# An antibody Fv against a bacterial cyclic nucleotide-binding domain

An aspartate on a short helix marks this site on the target, a bacterial cyclic nucleotide-binding domain-containing protein. In the starting antibody Fv, side chains from both chains converged on it. All structures and outcomes here were computed, and none was confirmed by experiment.

Target: MRRPDPDFTKYADFFDKKNIKEYKAGEYVFQKGDKGDCMFVVLDGQVEVVAEDRVLSVIEKGYIFGEMALIDSSPRSADVRALSDCTLASIDEYAFRFLVKRMPNFTLDILSVMANRLRSVNASLHLHH

Starting Fv: VH: QVQLQQPGAELVKPGASVKLSCKASGYDFEDSPIHWVKQRPGRGLEWIGRILAFLDMTAYNEKFKSKATLQVDKPSSTAYMQLSSLTSEDSAVYYCARLDPETLVLEFYWGQGTTLTVSS VL: QAVVTQESALTTSPGETVTLTCRSSTGAVANNHYANWVQEKPDHLFTGLIGGTSNRLPGVPARFSGSLIGDKAALTITGGQTEDEAIYFCALLFGDLRVFGGGTKLTVL

A model of the two together, with the target as the first chain:
Amino acid sequence: MRRPDPDFTKYADFFDKKNIKEYKAGEYVFQKGDKGDCMFVVLDGQVEVVAEDRVLSVIEKGYIFGEMALIDSSPRSADVRALSDCTLASIDEYAFRFLVKRMPNFTLDILSVMANRLRSVNASLHLHH
Amino acid sequence: QVQLQQPGAELVKPGASVKLSCKASGYDFEDSPIHWVKQRPGRGLEWIGRILAFLDMTAYNEKFKSKATLQVDKPSSTAYMQLSSLTSEDSAVYYCARLDPETLVLEFYWGQGTTLTVSS
Amino acid sequence: QAVVTQESALTTSPGETVTLTCRSSTGAVANNHYANWVQEKPDHLFTGLIGGTSNRLPGVPARFSGSLIGDKAALTITGGQTEDEAIYFCALLFGDLRVFGGGTKLTVL
């Protein structure tokens, strides 16, 4: 049974207000190959993840994207653009490492997102045959 | 045990500023935000803002952005709220409250409150 | 600005079940509003009861429970006691802004 992603807005008190920004529908948050130095939480609206001219997923209010660049220092693996007008909080490496160090449930929430995405990939590849 | 100690009362004159204190104990001060709340009789509670000692990260209710300034002193585990340009509308009980980061439930531990009286 | 509305007063009797509600002007209350319930007793004694909609805080009696009922957050006191006479506030999270309701005065006769 598939678990819903954790809602990351519960960490709002740990966001720096200066890192909350608004995006217009169609505006790119980042593009594939960009160097990533933060992850994002959707506070309002929606974004879409696009690779190879296909929409891979829609990230809704409360959910995250862009965390892989903080985890393994990889370049952005896809384009992310606003699907609607949206408000995003960014979490830079300093804040990310603080949360990982001091807030064990934050780390478990990150792992839950990754586990759900792995299950989604497995389902689309029909690895359960 | 978590404790938040506030002075019981402050008496100040209109036009002045005051700095209200909230001394925390029983937990790692940097790990959880301190919130500030205003209570006037018959007016319920108003959230003023919060501060996380990690990088002095603040957020404010827009209504209080020009009135309140939140600060911390990490060595003494004390949070401060400065209220400026005091008027009689600022007479209230002011609480500090701690959000518990260990629970996924946004638990708040409250101080006993400081009664601020703005009087000529 | 979102407005959070609570019943101004409710009366109950010892042993009865009472439900207090918390409504948002912006629409239905959901789990991502992280409803918090706090109790105020005389002399400005505030005690947290429920956080994150339904999670009872340590030391809070089991008769207190939180839930979503319809489009509102709710605090239910099952088998209320005379010491439950207090003012009960809810708070909702909208992005990074916290908004309190006006409080419900619960009288236990």
């Amino acid at each position: 049974m598939r678990r819903p992603d954790p809602d990351f807005t519960k960490y709002a008190d740990f966001f720096d207000k200066k890192n909350i920004k608004e995006y217009k529908a169609g505006e790119y948050v980042f593009q594939k190959g960009d160097k990533g130095d933060c992850m994002f939480v959707v506070l309002d609206g929606q974004v879409e993840v696009v690779a190879e001219d296909r929409v891979l997923s829609v990230i809704e209010k409360g959910y995250i994207f862009g965390e892989m660049a903080l985890i393994d220092s990889s370049p952005r693996s896809a384009d992310v653009r606003a699907l609607s007008d949206c408000t995003l909080a960014s979490i830079d490496e300093y804040a990310f490492r603080f949360l990982v160090k001091r807030m064990p449930n934050f780390t478990l929430d990150i792992l839950s997102v990754m586990a759900n995405r792995l299950r989604s990939v497995n389902a689309s590849l029909h690895l359960h045959h | 045990q978590v404790q938040l100690q506030q002075p019981g009362a402050e008496l100040v004159k209109p036009g002045a500023s005051v700095k209200l204190s909230c001394k925390a104990s029983g937990y790692d001060f940097e790990d959880s935000p301190i919130h500030w709340v205003k209570q006037r009789p018959g007016r319920g509670l108003e959230w003023i803002g919060r501060i996380l000692a990690f990088l002095d990260m603040t957020a404010y209710n827009e209504k209080f952005k020009s009135k309140a300034t939140l600060q911390v002193d990490k060595p003494s585990s004390t949070a401060y709220m400065q209220l400026s340009s005091l008027t009689s509308e600022d007479s209230a009980v002011y609480y500090c409250a701690r959000l518990d980061p260990e629970t996924l439930v946004l638990e708040f531990y409250w101080g006993q409150g400081t009664t601020l009286t703005v009087s000529s | 600005q979102a407005v959070v509305t609570q019943e101004s007063a409710l009366t109950t009797s010892p042993g009865e079940t009472v439900t207090l509600t918390c409504r948002s002007s912006t629409g239905a209350v959901a789990n991502n509003h992280y409803a918090n319930w706090v109790q105020e007793k005389p002399d400005h004694l505030f005690t947290g009861l429920i956080g994150g909609t339904s999670n009872r805080l340590p030391g809070v009696p089991a008769r207190f429970s939180g839930s979503l009922i319809g489009d509102k957050a709710a605090l239910t006191i099952t088998g209320g006691q005379t010491e439950d006479e207090a003012i009960y506030f809810c708070a909702l999270l909208f992005g990074d802004l916290r908004v309190f309701g006006g409080g419900t005065k619960l009288t236990v006769l």

Numbering runs sequentially along each chain. Residues marked heavy-chain or light-chain are the antibody's, and all others, including that aspartate, D13, are the target's. Each mutant was built on and compared with the best design so far, called the template.

## The patch around F98 and R102

Heavy-chain F54M replaced a CDR-H2 ring that rested against Y94, A95 and F98. With this replacement, the Fv was predicted to bind far worse. No reliable pose emerged, perhaps because flexible methionine covers this helical surface less well than an aromatic ring.

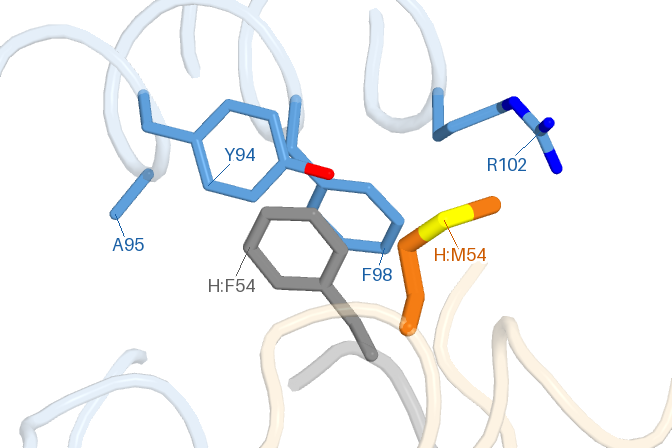
Heavy-chain F54M beside Y94, A95, F98 and R102, with the old side chain gray, the new one orange and the target's residues blue. The close-ups each come from a single predicted structure, whose polar contacts are dashed; the discussion ignores those that don't recur across predictions.

Heavy-chain D28Y removed a CDR-H1 salt bridge to R102. Predicted recognition deteriorated sharply, and the complex could not be modelled with confidence. Lost charge pairing, added bulk or both may have been responsible.

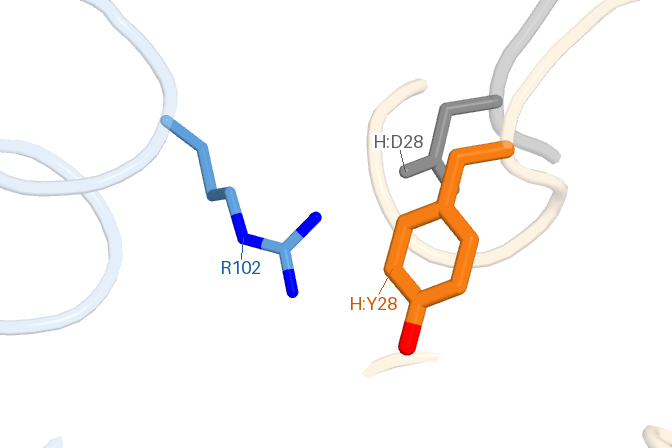
Heavy-chain D28Y beside R102.

## The helix carrying D13

Heavy-chain R50I was combined with light-chain Y34T. The arginine had paired with D13 and hydrogen-bonded to the backbone of A12, D13 and F15, while the tyrosine had lain against D7, T9 and K10, hydrogen-bonding to D7 and K10. Predicted binding fell. The pose was uncertain; neither short side chain seems able to preserve those bonds, though their effects were not separated.

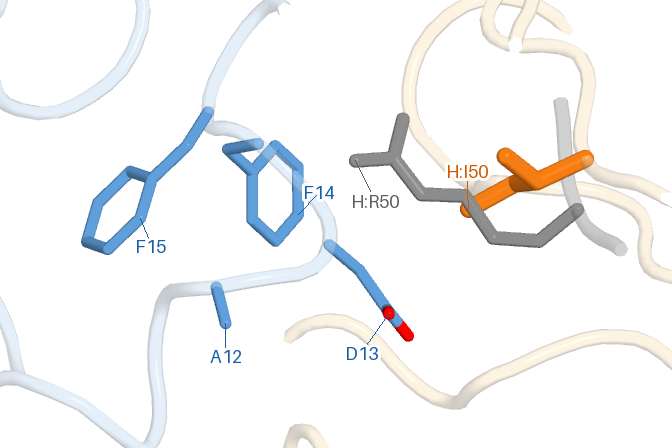
Heavy-chain R50I beside A12, D13, F14 and F15.

Light-chain Y34L changed the same tyrosine, together with heavy-chain E30Y at a position that only grazed F98. Against the template, this mutant was predicted to be weaker, with no dependable pose. Both mutants lacking the tyrosine's ring and hydroxyl had now lost ground, which suggested a role for it, but each carried a second replacement.

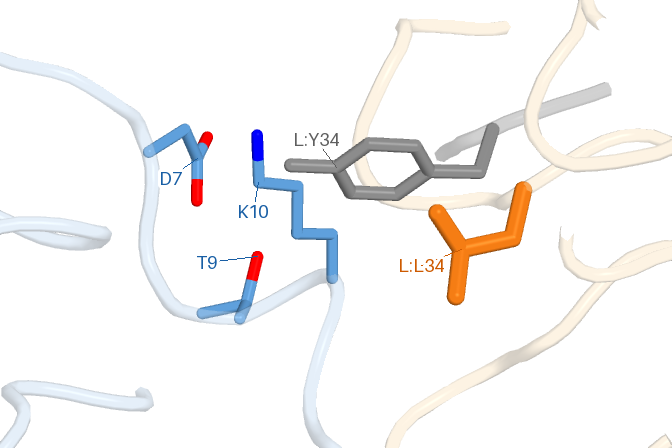
Light-chain Y34L beside D7, T9 and K10.

Light-chain L93A and R98N altered two CDR-L3 residues: a leucine that brushed T9 and A12, and an arginine salt-bridged to D13. With both made, the Fv was expected to bind far worse. Its placement was unresolved. Neutralizing a partner of D13 was a plausible cause, although the smaller leucine substitute may also have contributed.

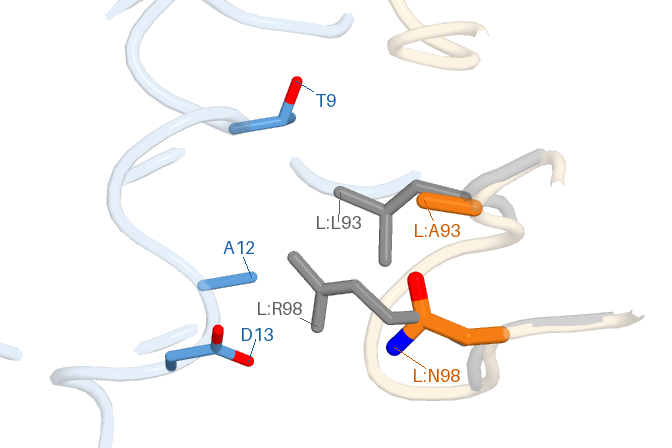
Light-chain L93A and R98N, overlaid on the template's pose, beside T9, A12 and D13.

Heavy-chain F54V and light-chain R98E changed the ring against Y94, A95 and F98 and the arginine paired with D13. Modelled recognition deteriorated greatly, leaving no trustworthy pose. Valine offers less surface than phenylalanine, and glutamate would be expected to repel D13, so either could have done the damage.

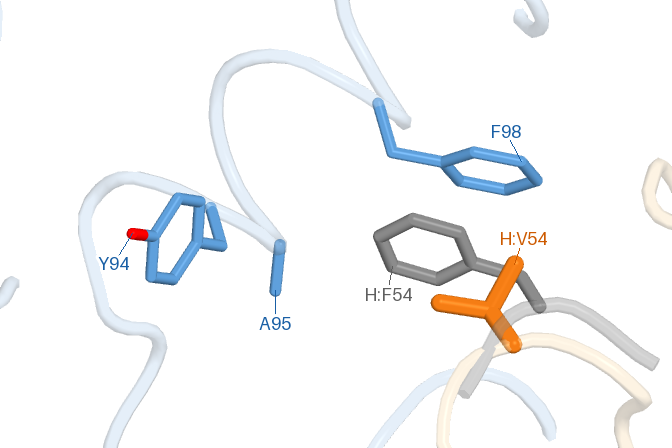
Heavy-chain F54V, overlaid on the template's pose, beside Y94, A95 and F98.

## CDR-H2 and neighboring contacts

Heavy-chain F54Y and M57F replaced the same ring and a methionine that touched F14 and D16. Predicted binding rose, and this mutant became the template. The tyrosine lay against F98 and R102, and the new phenylalanine against F15, D16 and A95. Heavy-chain L55 gained contact with A95 and F98, and heavy-chain L104 with Y11. The aromatic pair probably let the loop cover the patch more fully, but neither replacement could be credited alone.

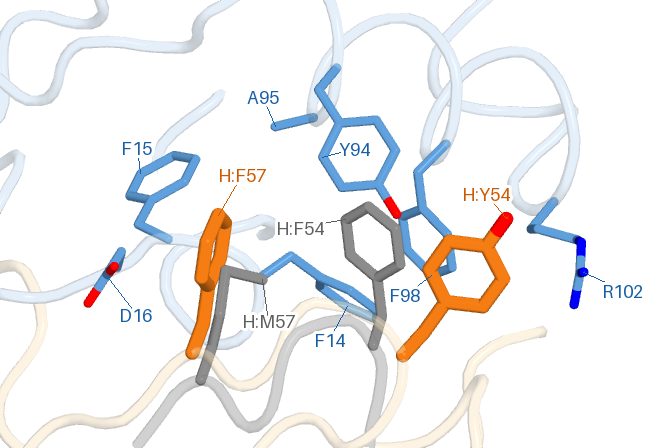
Heavy-chain F54Y and M57F among F14, F15, D16, Y94, A95, F98 and R102.

Heavy-chain F57P and light-chain R98P removed the new ring's contacts with F15, D16 and A95 and the salt bridge to D13. The prediction was far weaker than for the template and gave no settled pose. Besides sacrificing these contacts, the prolines may have distorted their loops.

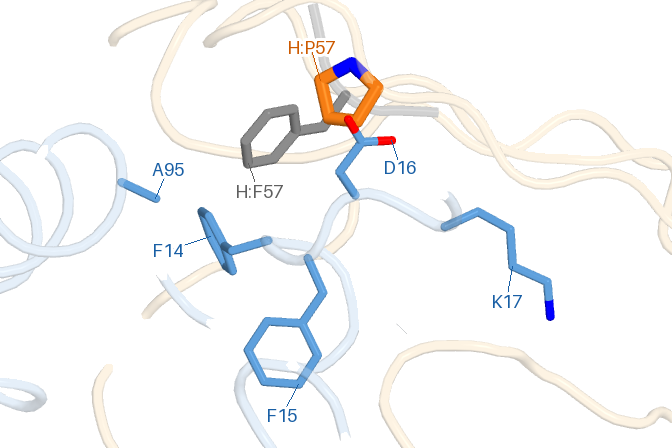
Heavy-chain F57P, overlaid on the template's pose, beside F14, F15, D16, K17 and A95.

Light-chain N32S shortened a CDR-L1 residue that only skimmed D7, T9 and K61. With serine there, the Fv was predicted to bind worse. The same faint contacts remained, while heavy-chain L104 lost touch with Y11. The local contacts did not explain the decline.

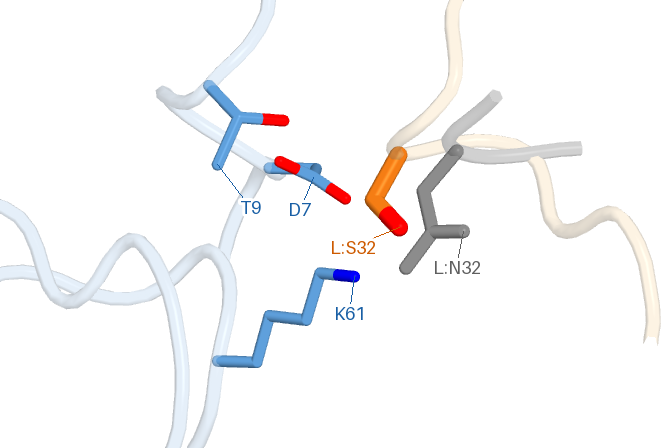
Light-chain N32S beside D7, T9 and K61.

Heavy-chain L52A and L99G trimmed leucines that sat against F14 and F98, and against D13, respectively. Predicted recognition deteriorated, and no convincing pose was found. The smaller residues presumably left gaps at the center of the interface, though their individual shares were unknown.

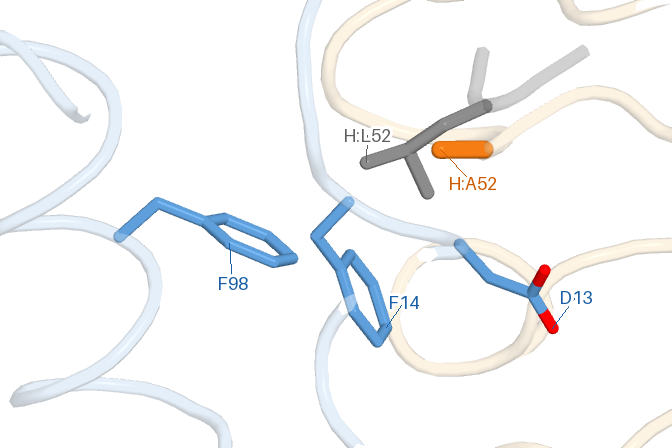
Heavy-chain L52A beside D13, F14 and F98.

Light-chain D96N neutralized an aspartate that paired with K17 and touched I20. Predicted binding was roughly flat, and the template was kept. Asparagine retained the I20 contact and lost the salt bridge, while heavy-chain T58 gained a backbone hydrogen bond to D16. The charge pair apparently contributed little, or its loss was offset.

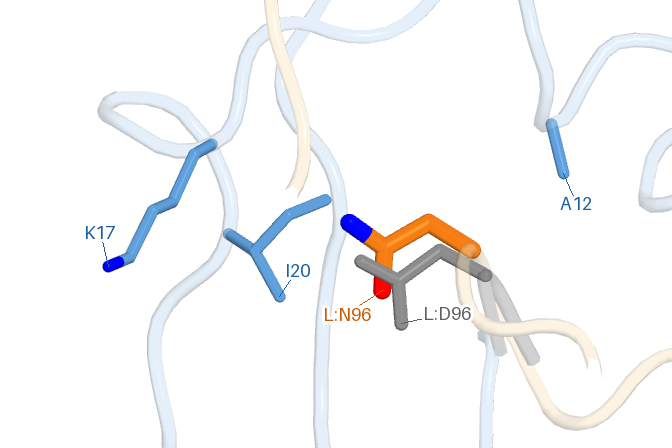
Light-chain D96N beside A12, K17 and I20.

Heavy-chain L55A and F57D replaced a leucine nestled against Y94, A95 and F98 and the ring against F15, D16 and A95. This mutant was computed to be far weaker, without a reliable pose. Together the replacements stripped nonpolar surface from the loop and probably brought a negative charge close to D16.

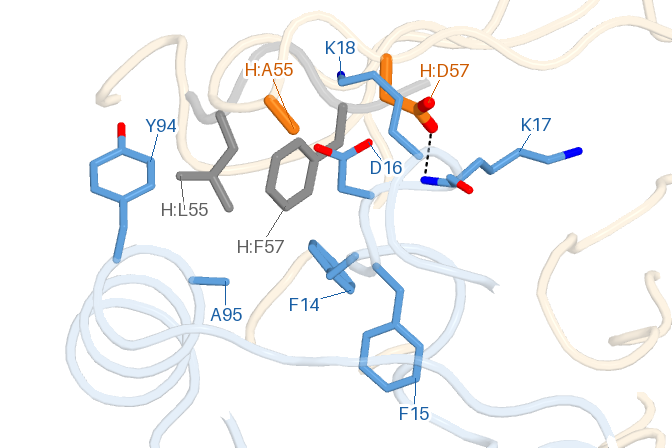
Heavy-chain L55A and F57D among F14, F15, D16, K17, Y94 and A95.

Heavy-chain L55W changed only that leucine, enlarging the side chain facing Y94, A95 and F98. With tryptophan there, the Fv was expected to bind far worse. The pose was again uncertain; the indole was probably too bulky for a space that suited leucine.

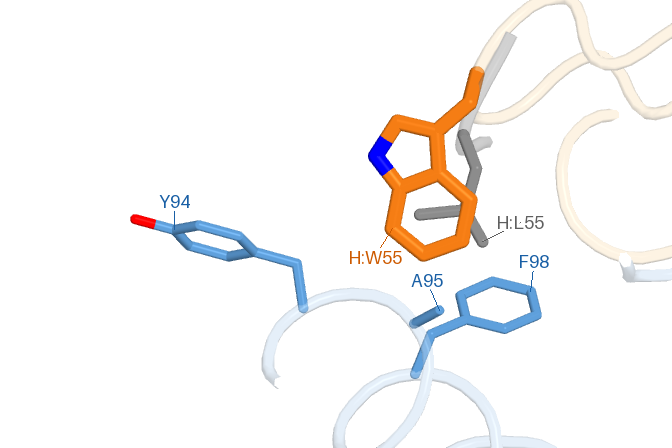
Heavy-chain L55W beside Y94, A95 and F98.

## CDR-L3 and the edges of the site

Light-chain G95K added a side chain where glycine had scarcely reached A12. Predicted recognition improved greatly, and the mutant became the template. The lysine extended to the target's strands, forming a salt bridge with E22 and a hydrogen bond with T87 while lying against L43, D44 and T87. Backbone hydrogen bonds also appeared from heavy-chain T58 to D16 and from light-chain Y34 to K10. A long, positive side chain seemed well matched to this previously unused acidic patch.

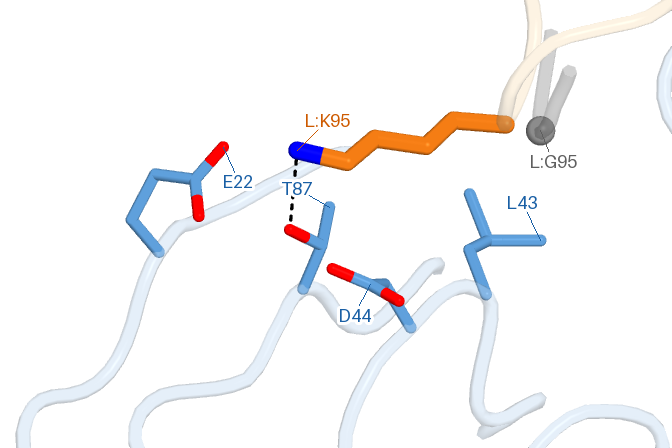
Light-chain G95K beside E22, L43, D44 and T87.

Light-chain D96V returned to the aspartate that paired with K17 and touched I20. Predicted binding went up, and this replacement was also carried forward. Valine settled against F15 and I20, while heavy-chain H35 lost a contact with D13. Since neutral asparagine had made little difference on the earlier template, the gain probably came from nonpolar packing more than from removing the charge.

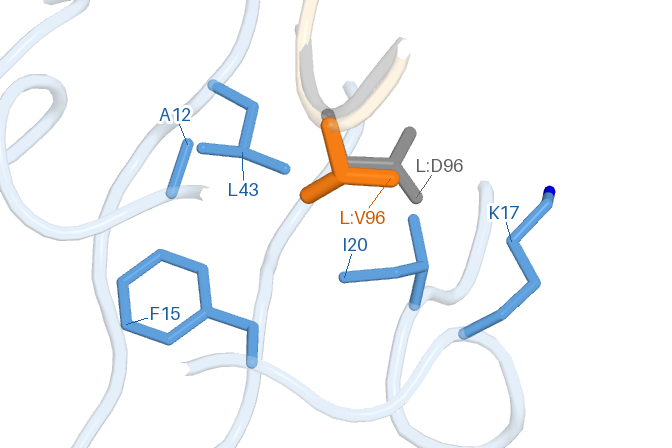
Light-chain D96V beside A12, F15, K17, I20 and L43.

Light-chain N32S was tried again on this template, where the asparagine hydrogen-bonded to D7. This time the prediction was about equivalent, and the replacement was not kept. Serine hydrogen-bonded to K61 instead. That exchange, absent in the earlier mutant, may explain why the same replacement was now tolerated.

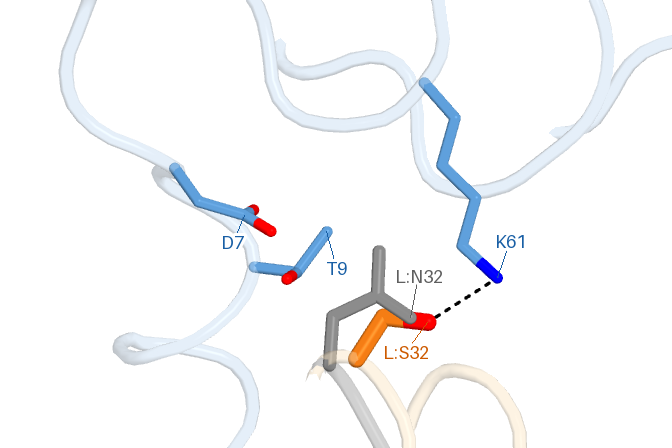
Light-chain N32S beside D7, T9 and K61.

Heavy-chain T103G removed a CDR-H3 side chain with no consistent target contact. With glycine there, the Fv was predicted to bind about equally well, and the template stood. Glycine made no lasting contact either, as expected of a position outside the interface.

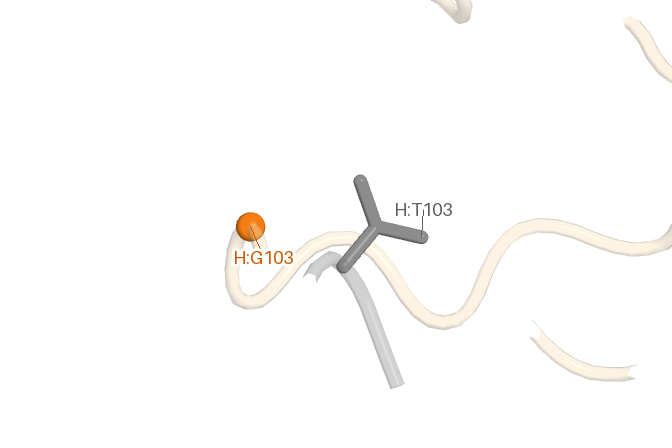
Heavy-chain T103G, with no target residue near enough to be drawn.

## What the target wants

The best design carried heavy-chain F54Y and M57F with light-chain G95K and D96V. It was predicted to bind far better than the starting Fv, with a confidently modelled interface.

Final Fv: VH: QVQLQQPGAELVKPGASVKLSCKASGYDFEDSPIHWVKQRPGRGLEWIGRILAYLDFTAYNEKFKSKATLQVDKPSSTAYMQLSSLTSEDSAVYYCARLDPETLVLEFYWGQGTTLTVSS VL: QAVVTQESALTTSPGETVTLTCRSSTGAVANNHYANWVQEKPDHLFTGLIGGTSNRLPGVPARFSGSLIGDKAALTITGGQTEDEAIYFCALLFKVLRVFGGGTKLTVL

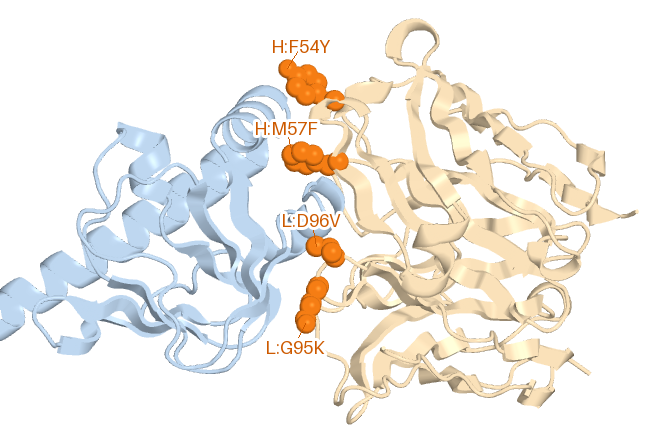
The final complex, with the target pale blue, the Fv pale orange and the side chains that differ from the start shown as orange spheres.

The predictions favored aromatic rings at heavy-chain 54 and 57 and leucine at heavy-chain 55, covering F15, Y94, A95 and F98. They favored keeping heavy-chain D28 opposite R102. In CDR-L3, they favored lysine at light-chain 95 to reach E22 and T87, and a compact nonpolar residue at light-chain 96 against F15 and I20.

Around the D13 helix, they supported retaining heavy-chain R50, L52 and L99 and light-chain Y34 and R98, although these were only ever changed in double mutants. Light-chain 32 and heavy-chain 103 yielded no gain.

The predictions argued against removing the ring at heavy-chain 54, putting tryptophan at heavy-chain 55 or tyrosine at heavy-chain 28, and, less directly, placing acids opposite D13 or D16 or prolines in the contacting loops.